Minibinder mutants against a Paenibacillus DinB-like domain-containing protein

Target sequence: MTYDTVSVIWDTIQERFYNMIQELTDDELSYGVGSATIGYMIRHNAEVEFLFADWYFGQELPADVEIRTSRGPSGDPNRYTSILEMLQLIQHSQDHIRQAMCTLPEQAWHVPMKSPMGTITPLQAVGRLLYHTSLHAGQIAFILKHTNPASISAKQQRSAPATLH

Starting binder sequence: MVEVEDPHGNILELPLELKKGMKPIVITKRAVDKDGRKYSVRFFAFPEPDGYATVHVVVSEVNDKRRLVPGVPAKPQVIRVPLEDN

The two are predicted to dock like this:
């Protein structure tokens, strides 16, 4: 079955992604370049999984999911800085896309599906999701490795006095 | 017309016409029951050599924004639909 094969590859990549992000702090989620922060990248990754489930697997978005990142990174770089919320969202998006993949009829894996992002098969859509997750994993790892802890601490100190409550 | 079961055990009737020579296709339709519950009905249609299509059907309850209603599991089923002549 196509799902059984895809699931092995999916789990290999997603377990590594999850292990990387579960150790992040709220402060680290604000690391990045302008609005293109680690928190944004994590949120966007989860949102694309919900959208692809709808577009390529026919599984509608859950009622309690809000799509916030479709227009790219913008606004306050501190917008996505709750690691607890990000981990809950990732668990939700992973459960949702896995259910979509698990319930897809075997023959449907090769039927082209139209979306705002173009026409591809569900199998190709999984490839795009895995590429997208891996791209953001690389960006996050790069940002973490090269961010100056002393500079980040100074930035946090300036923000904390302005927002004291 | 085809008849499909919704997650609440009721029967929905929906038009579905499939033609000989068709390629595999995904068709989505909307339905509303007598109580105002809204559904998304997705048909995965696969033509067979015997003049029928095997159609996998997923019926999901949705809200006014076409989002999944929490706590209502989707209802999957399989039906056979005759292919019409062109």
């Amino acid at each position: 079955m196509t799902y059984d094969t895809v699931s092995v590859i999916w789990d290999t990549i997603q377990e590594r992604f999850y292990n990387m992000i579960q150790e992040l702090t709220d402060d680290e989620l604000s690391y990045g370049v302008g609005s293109a922060t680690i928190g944004y990248m994590i949120r966007h990754n989860a949102e694309v999984e919900f959208l692809f489930a709808d577009w390529y697997f026919g599984q509608e978005l859950p009622a309690d999911v809000e799509i916030r990142t479709s227009r790219g990174p913008s606004g306050d770089p501190n917008r996505y800085t709750s690691i607890l919320e990000m981990l809950q969202l990732i668990q939700h998006s992973q459960d949702h896309i896995r259910q979509a993949m698990c319930t897809l009829p075997e023959q449907a894996w090769h039927v082209p599906m139209k979306s705002p992002m173009g026409t591809i098969t569900p199998l190709q859509a999984v490839g795009r999701l895995l590429y997208h997750t891996s791209l953001h994993a690389g960006q996050i790892a790069f940002i973490l490795k090269h961010t100056n802890p002393a500079s980040i601490s100074a930035k946090q100190q300036r923000s904390a006095p302005a927002t004291l409550h | 017309m085809v008849e499909v079961e919704d997650p609440h055990g009721n029967i929905l009737e929906l038009p579905l016409e499939l033609k000989k020579g068709m390629k595999p296709i995904v068709i989505t339709k909307r339905a509303v029951d007598k109580d105002g519950r809204k559904y998304s009905v997705r048909f995965f249609a696969f033509p067979e050599p015997d003049g029928y299509a095997t159609v996998h059907v997923v019926v999901s309850e949705v809200n006014d924004k076409r989002r999944l209603v929490p706590g209502v599991p989707a209802k999957p089923q399989v039906i056979r639909v005759p292919l019409e002549d062109n």

The site on this DinB-like protein combines a loop running from G58 through the acidic E60 to V65 with a largely nonpolar patch around L104, P105, A108 and M113. The 86-residue starting binder lays its strand residues V26, F44 and F46 on the patch and meets the loop with residues that include S40, R42, R67 and L68. All structures and outcomes here are computed, and no experiment supports the statements about binding. Each mutant is made from, and compared with, the working design, which is the best one so far.

1. V26M + R67M. Predicted affinity is higher, and this mutant becomes the working design. Binder V26 reaches only target M113, whereas the longer methionine also lies against Y56, F57 and G58. At binder position 67, methionine gives up arginine's hydrogen bonds to the backbone of target P62 and V65 and rests against P62 and H92. The binder shifts: its T28 now hydrogen bonds to the target G58 backbone and its P24 meets target V111, while its S40 and V62 leave target E60. Fuller packing at position 26 may help, but the two mutations are not separated.

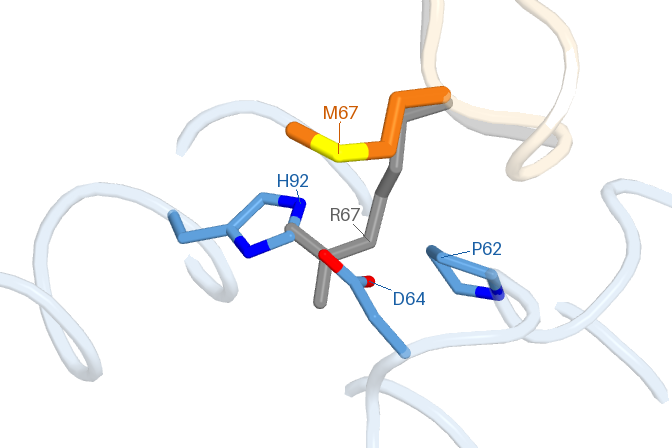
R67M near target P62, D64 and H92, with the old binder laid onto the new pose, the old side chain gray, the new one orange and target residues blue. These views use one predicted model apiece and draw its polar contacts as dashes; the description keeps to bonds found in a majority of the models.

2. P24V + R42L + F46Y. Predicted affinity is much lower, so the mutant is dropped. Binder R42 hydrogen bonds to target T103 and to the backbone of F57 and A100. A leucine side chain cannot do this and only leans on target G58 and P105. Tyrosine at binder position 46 loses the phenylalanine's contacts with target Q107, A108 and V111, while valine at 24 still touches V111. The losses at 42 and 46 are the likelier causes.

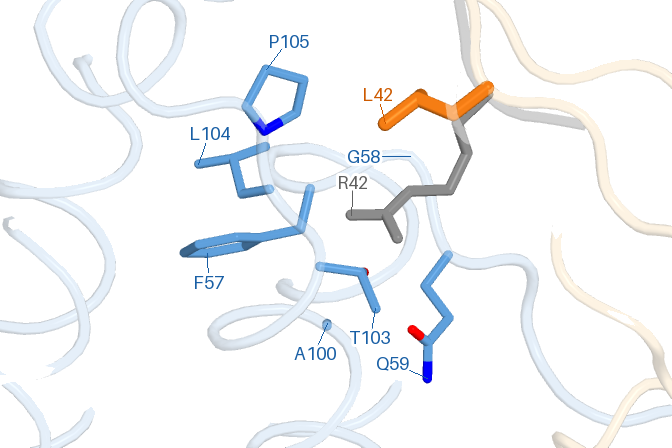
R42L with target F57, G58, A100, T103 and P105.

3. M26V + R30K. This pair lowers predicted affinity sharply and is not kept. The short, branched valine holds on to target G58 and M113 but no longer reaches Y56 or F57. Lysine preserves the salt bridge from binder position 30 to target E60, although binder R66 loses its contact with that glutamate. Lost packing against the aromatic residues is a plausible cause, with a share for the lysine not excluded.

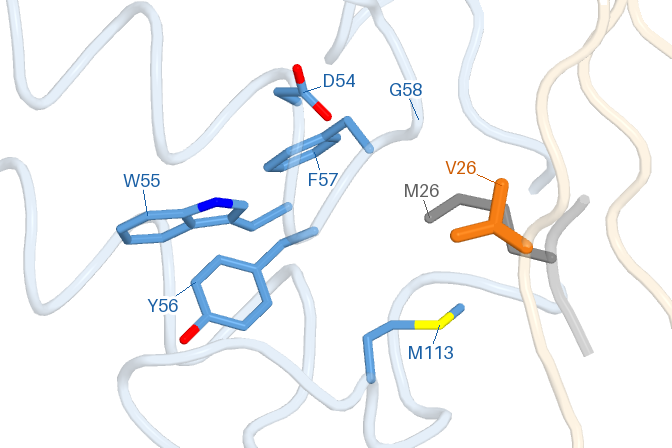
M26V with target Y56, F57, G58 and M113.

4. I27L + M67R. Predicted affinity is much lower, and the working design stands. Neither side chain at binder position 27 has a lasting contact with the target. Arginine at 67 regains its hydrogen bonds to the backbone of target P62 and V65, and the binder shifts, recovering several starting contacts. In exchange, binder P24, M26 and T28 lose their contacts with target V111, F57 and the G58 backbone, respectively. The restored loop contacts apparently do not make up for this.

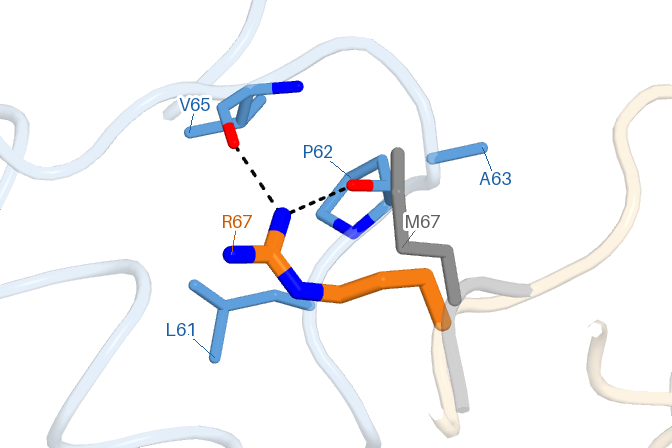
M67R with target L61, P62, A63 and V65, the old binder superposed on the new pose.

5. K23Q + P49E + M67R. The mutant has lower predicted affinity and is set aside. Binder loop positions 23 and 49 make no stable target contact before or after. Binder R67 again bonds to the backbone of target P62 and V65, and the pose again shifts at the expense of the same contacts of binder P24, M26 and T28. Since mutants 4 and 5 share only M67R, the arginine probably favors that arrangement in these sequences.

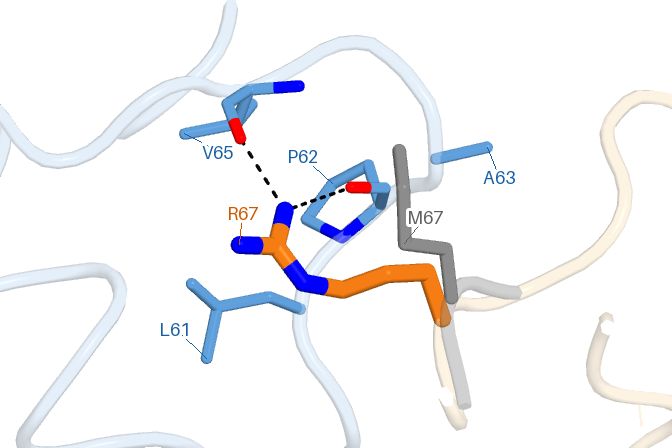
M67R beside target L61, P62, A63 and V65, with the old binder overlaid on the new pose.

6. R30K + R66G. Predicted affinity falls a long way, and neither mutation is carried forward. Binder R66 lies along target E60, P62 and A63 and hydrogen bonds to the L61 backbone, whereas glycine only grazes E60. This time lysine at binder position 30 fails to keep the salt bridge to target E60, and binder K65 also leaves target D64. A looser hold on this acidic loop is the likely explanation.

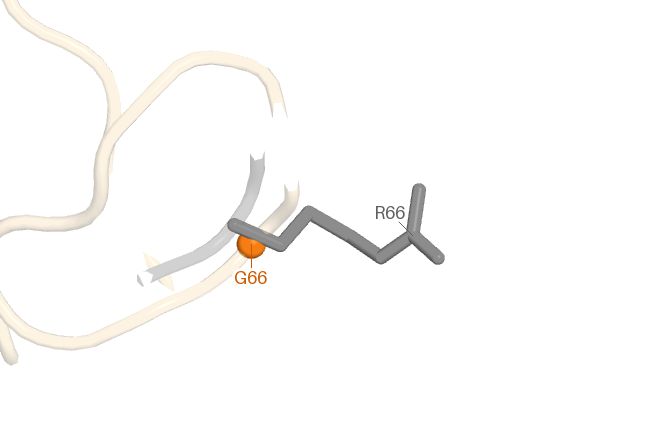
R66G with the old binder laid onto the new pose and no target residue near enough to draw.

7. M26V + R66G. Predicted affinity is far lower, leaving the working design unchanged. Of the methionine's contacts with target Y56, F57, G58 and M113, valine retains only M113. Glycine at binder position 66 again does little more than brush target E60. Both mutations remove side-chain surface from the interface, and either could account for the drop.

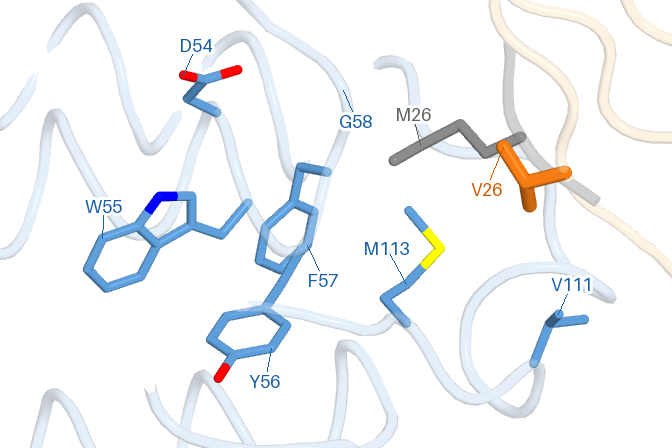
M26V with target Y56, F57, G58, V111 and M113.

8. P24I + M26Y. The result is lower predicted affinity, and the pair is discarded. Isoleucine at binder position 24 meets target V111 just as proline does. Tyrosine at 26 keeps target M113 and gains packing and a backbone hydrogen bond at A108, but abandons Y56, F57 and G58. A rigid ring may be unable to follow the surface that the flexible methionine covers.

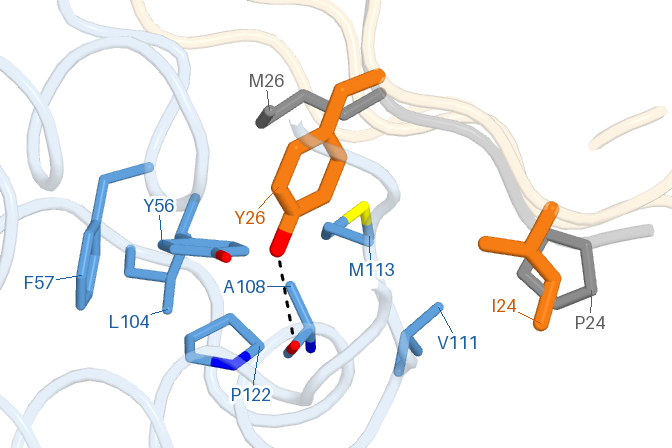
P24I + M26Y with target Y56, F57, A108, V111 and M113.

9. R42L + M67I. Predicted affinity drops steeply, so the working design stays. Leucine trades the hydrogen bonds of binder R42 for a contact with target Q59, and isoleucine at 67 finds no steady partner. The pose shifts, taking binder M26 off target F57 and G58 and binder F44 off target A108. New contacts, including a hydrogen bond from binder R66 to target Q99, seem not to compensate. As in mutant 2, removing R42 accompanies a large loss, though it is not the only change.

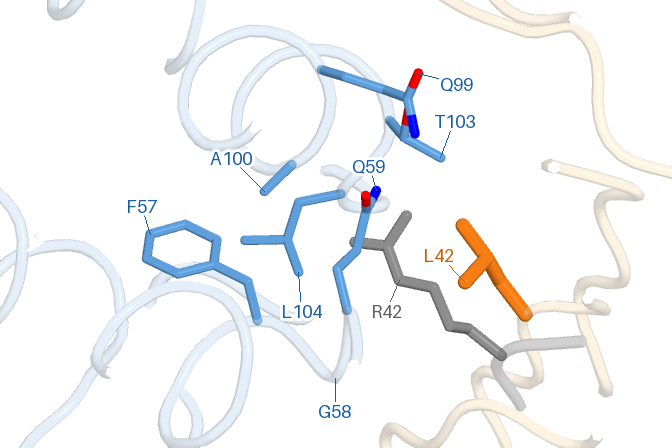
R42L with target F57, G58, Q59, A100 and T103.

10. R30E + F44I. Much lower predicted affinity rules this mutant out. Glutamate at binder position 30 puts a negative charge beside target E60, where arginine forms a salt bridge. Binder F44 spans target L104, P105 and A108, but the smaller isoleucine reaches only P105. Charge repulsion and thinner nonpolar packing probably both contribute.

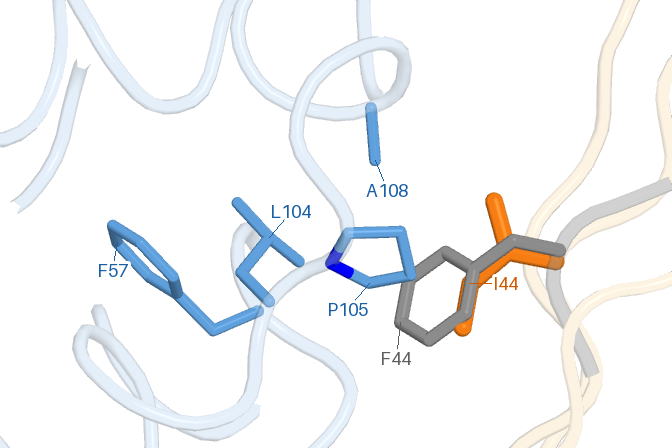
F44I with target F57, L104, P105 and A108.

11. I25G + P76Q. Predicted affinity is higher, and both mutations enter the working design. Neither original binder residue contacts the target consistently, and the replacements only skim it, glycine at target V111 and glutamine at T103. Binder K65 and R66 even lose their packing against target D64 and P62, respectively. The contacts do not explain the gain. Removing a proline from a strand might relax the binder's sheet, but that is conjecture.

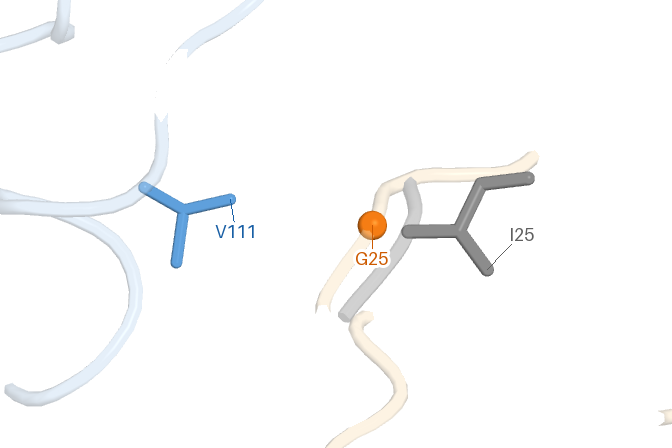
I25G with target V111.

12. F44N + F46V + L68H. Predicted affinity is much lower, and the mutant is rejected. In the working design, binder F44 and F46 together cover target L104, P105, Q107, A108 and V111, and binder L68 rests on target Q99. The mutant cannot be placed reliably on the target, so its contacts are unknown. Replacing two aromatic rings with a polar amide and a small aliphatic group plausibly removes much of the nonpolar interface.

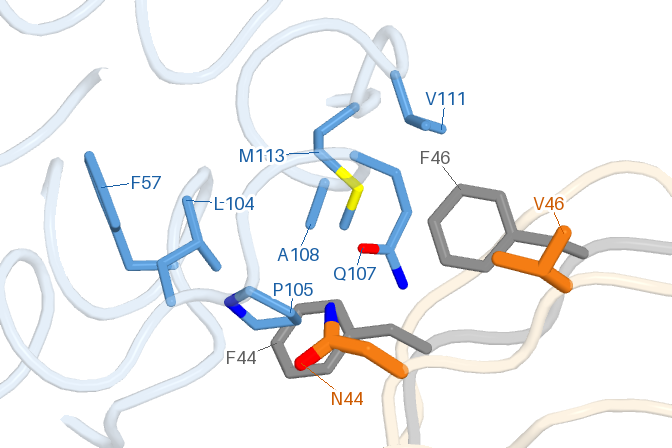
F44N + F46V with target L104, P105, Q107, A108 and V111.

13. F46Q + H56S + K65L. These mutations lower predicted affinity and are not retained. Glutamine at binder position 46 loses the ring's packing against target Q107, A108 and V111. Serine at 56 keeps target P105 and adds a hydrogen bond to Q107. Leucine at 65 preserves the backbone-to-backbone hydrogen bond with target A63 and also touches D64. With contacts maintained at those two positions, the loss of binder F46 is the main suspect.

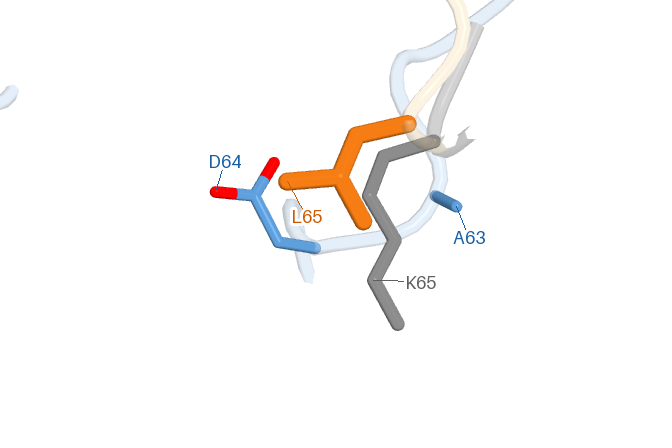
K65L with target A63 and D64.

14. R42Y + L68V. Predicted affinity is far below that of the working design, which is kept. Before mutation, binder R42 hydrogen bonds to target T103 and the F57 backbone, and binder L68 contacts target Q99. No dependable pose emerges for the mutant, so there are no new contacts to compare. Tyrosine is unlikely to reproduce the bridge made by arginine's several hydrogen-bond donors, though shortening residue 68 may also matter.

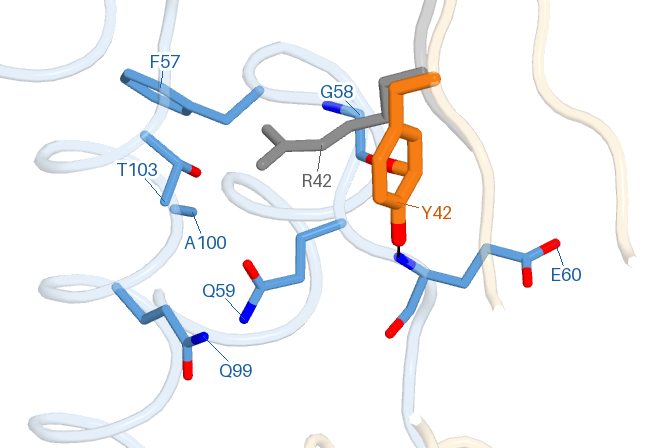
R42Y with target F57, G58, Q99, A100 and T103.

15. K23E + S60T + M67R. Predicted affinity rises, making this the working design. Binder position 23 still has no steady target contact, and threonine at 60 only just reaches target Q99. Where binder M67 lies against target P62 and H92, arginine forms a salt bridge with D64 and both packs against and hydrogen bonds to H92. Binder R42 also regains its hydrogen bond to the target A100 backbone. Unlike in mutants 4 and 5, R67 finds polar partners without a shift in pose. Its value therefore seems to depend on the surrounding sequence, which now includes I25G + P76Q as well as K23E + S60T.

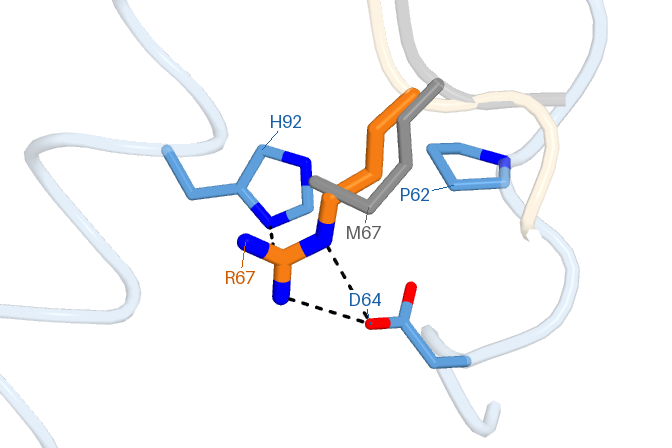
M67R with target P62, D64 and H92.

16. M26L + V58Y. Predicted affinity is much lower, and the pair is not adopted. Leucine touches the same target residues as binder M26, namely F57, G58 and M113. Tyrosine at binder position 58 keeps target T103 and adds P105. However, binder T28 loses its contact with target E60 and exchanges its hydrogen bond to the G58 backbone for simple packing, and binder R42 loses its bond to the target A100 backbone. The branched leucine or the bulky tyrosine may disturb these polar contacts.

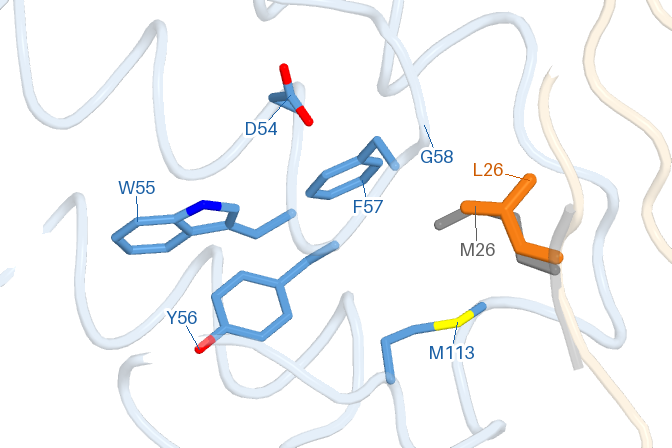
M26L with target Y56, F57, G58 and M113.

The best design is mutant 15, with much higher predicted affinity than the starting binder. It carries K23E + I25G + V26M + S60T + P76Q, and position 67 is back to arginine.

Final binder sequence: MVEVEDPHGNILELPLELKKGMEPGMITKRAVDKDGRKYSVRFFAFPEPDGYATVHVVVTEVNDKRRLVPGVPAKQQVIRVPLEDN

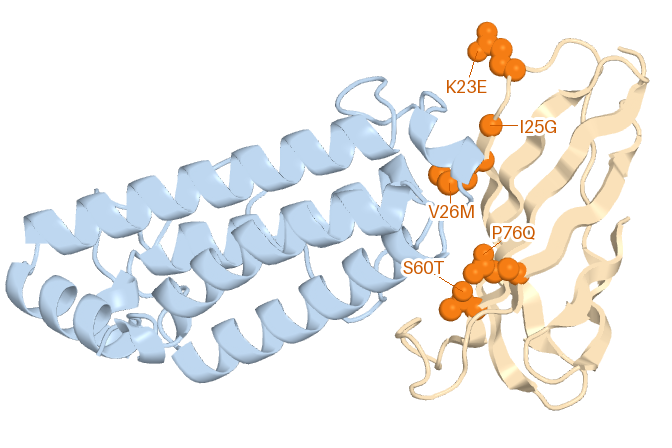
The whole final complex, with the target pale blue, the binder pale orange and side chains that differ from the start as orange spheres.

For this target, the predictions favor a binder sheet that presents broad nonpolar side chains: phenylalanine at 44 over target L104, P105 and A108, phenylalanine at 46 over Q107, A108 and V111, and a flexible methionine at 26 reaching from F57 and G58 to M113. Binder P24, H56, V58 and L68 add further packing.

They also favor well-placed polar groups. Arginine at binder position 42 links target F57 to A100 and T103, threonine at 28 bonds to the target G58 backbone, and arginine at 30 pairs with target E60. In the binder loop, the backbone at 65 bonds to target A63, and arginine at 67 is favored when it can reach target D64 and H92 without displacing the sheet.

Changes that accompany lower predicted affinity, and so are best avoided, include smaller or more polar residues at binder positions 44 and 46, valine, leucine or tyrosine at 26, leucine or tyrosine at 42, glutamate or lysine at 30, glycine at 66 and tyrosine at 58. Every mutant combines several mutations, so these preferences at single positions remain inferences.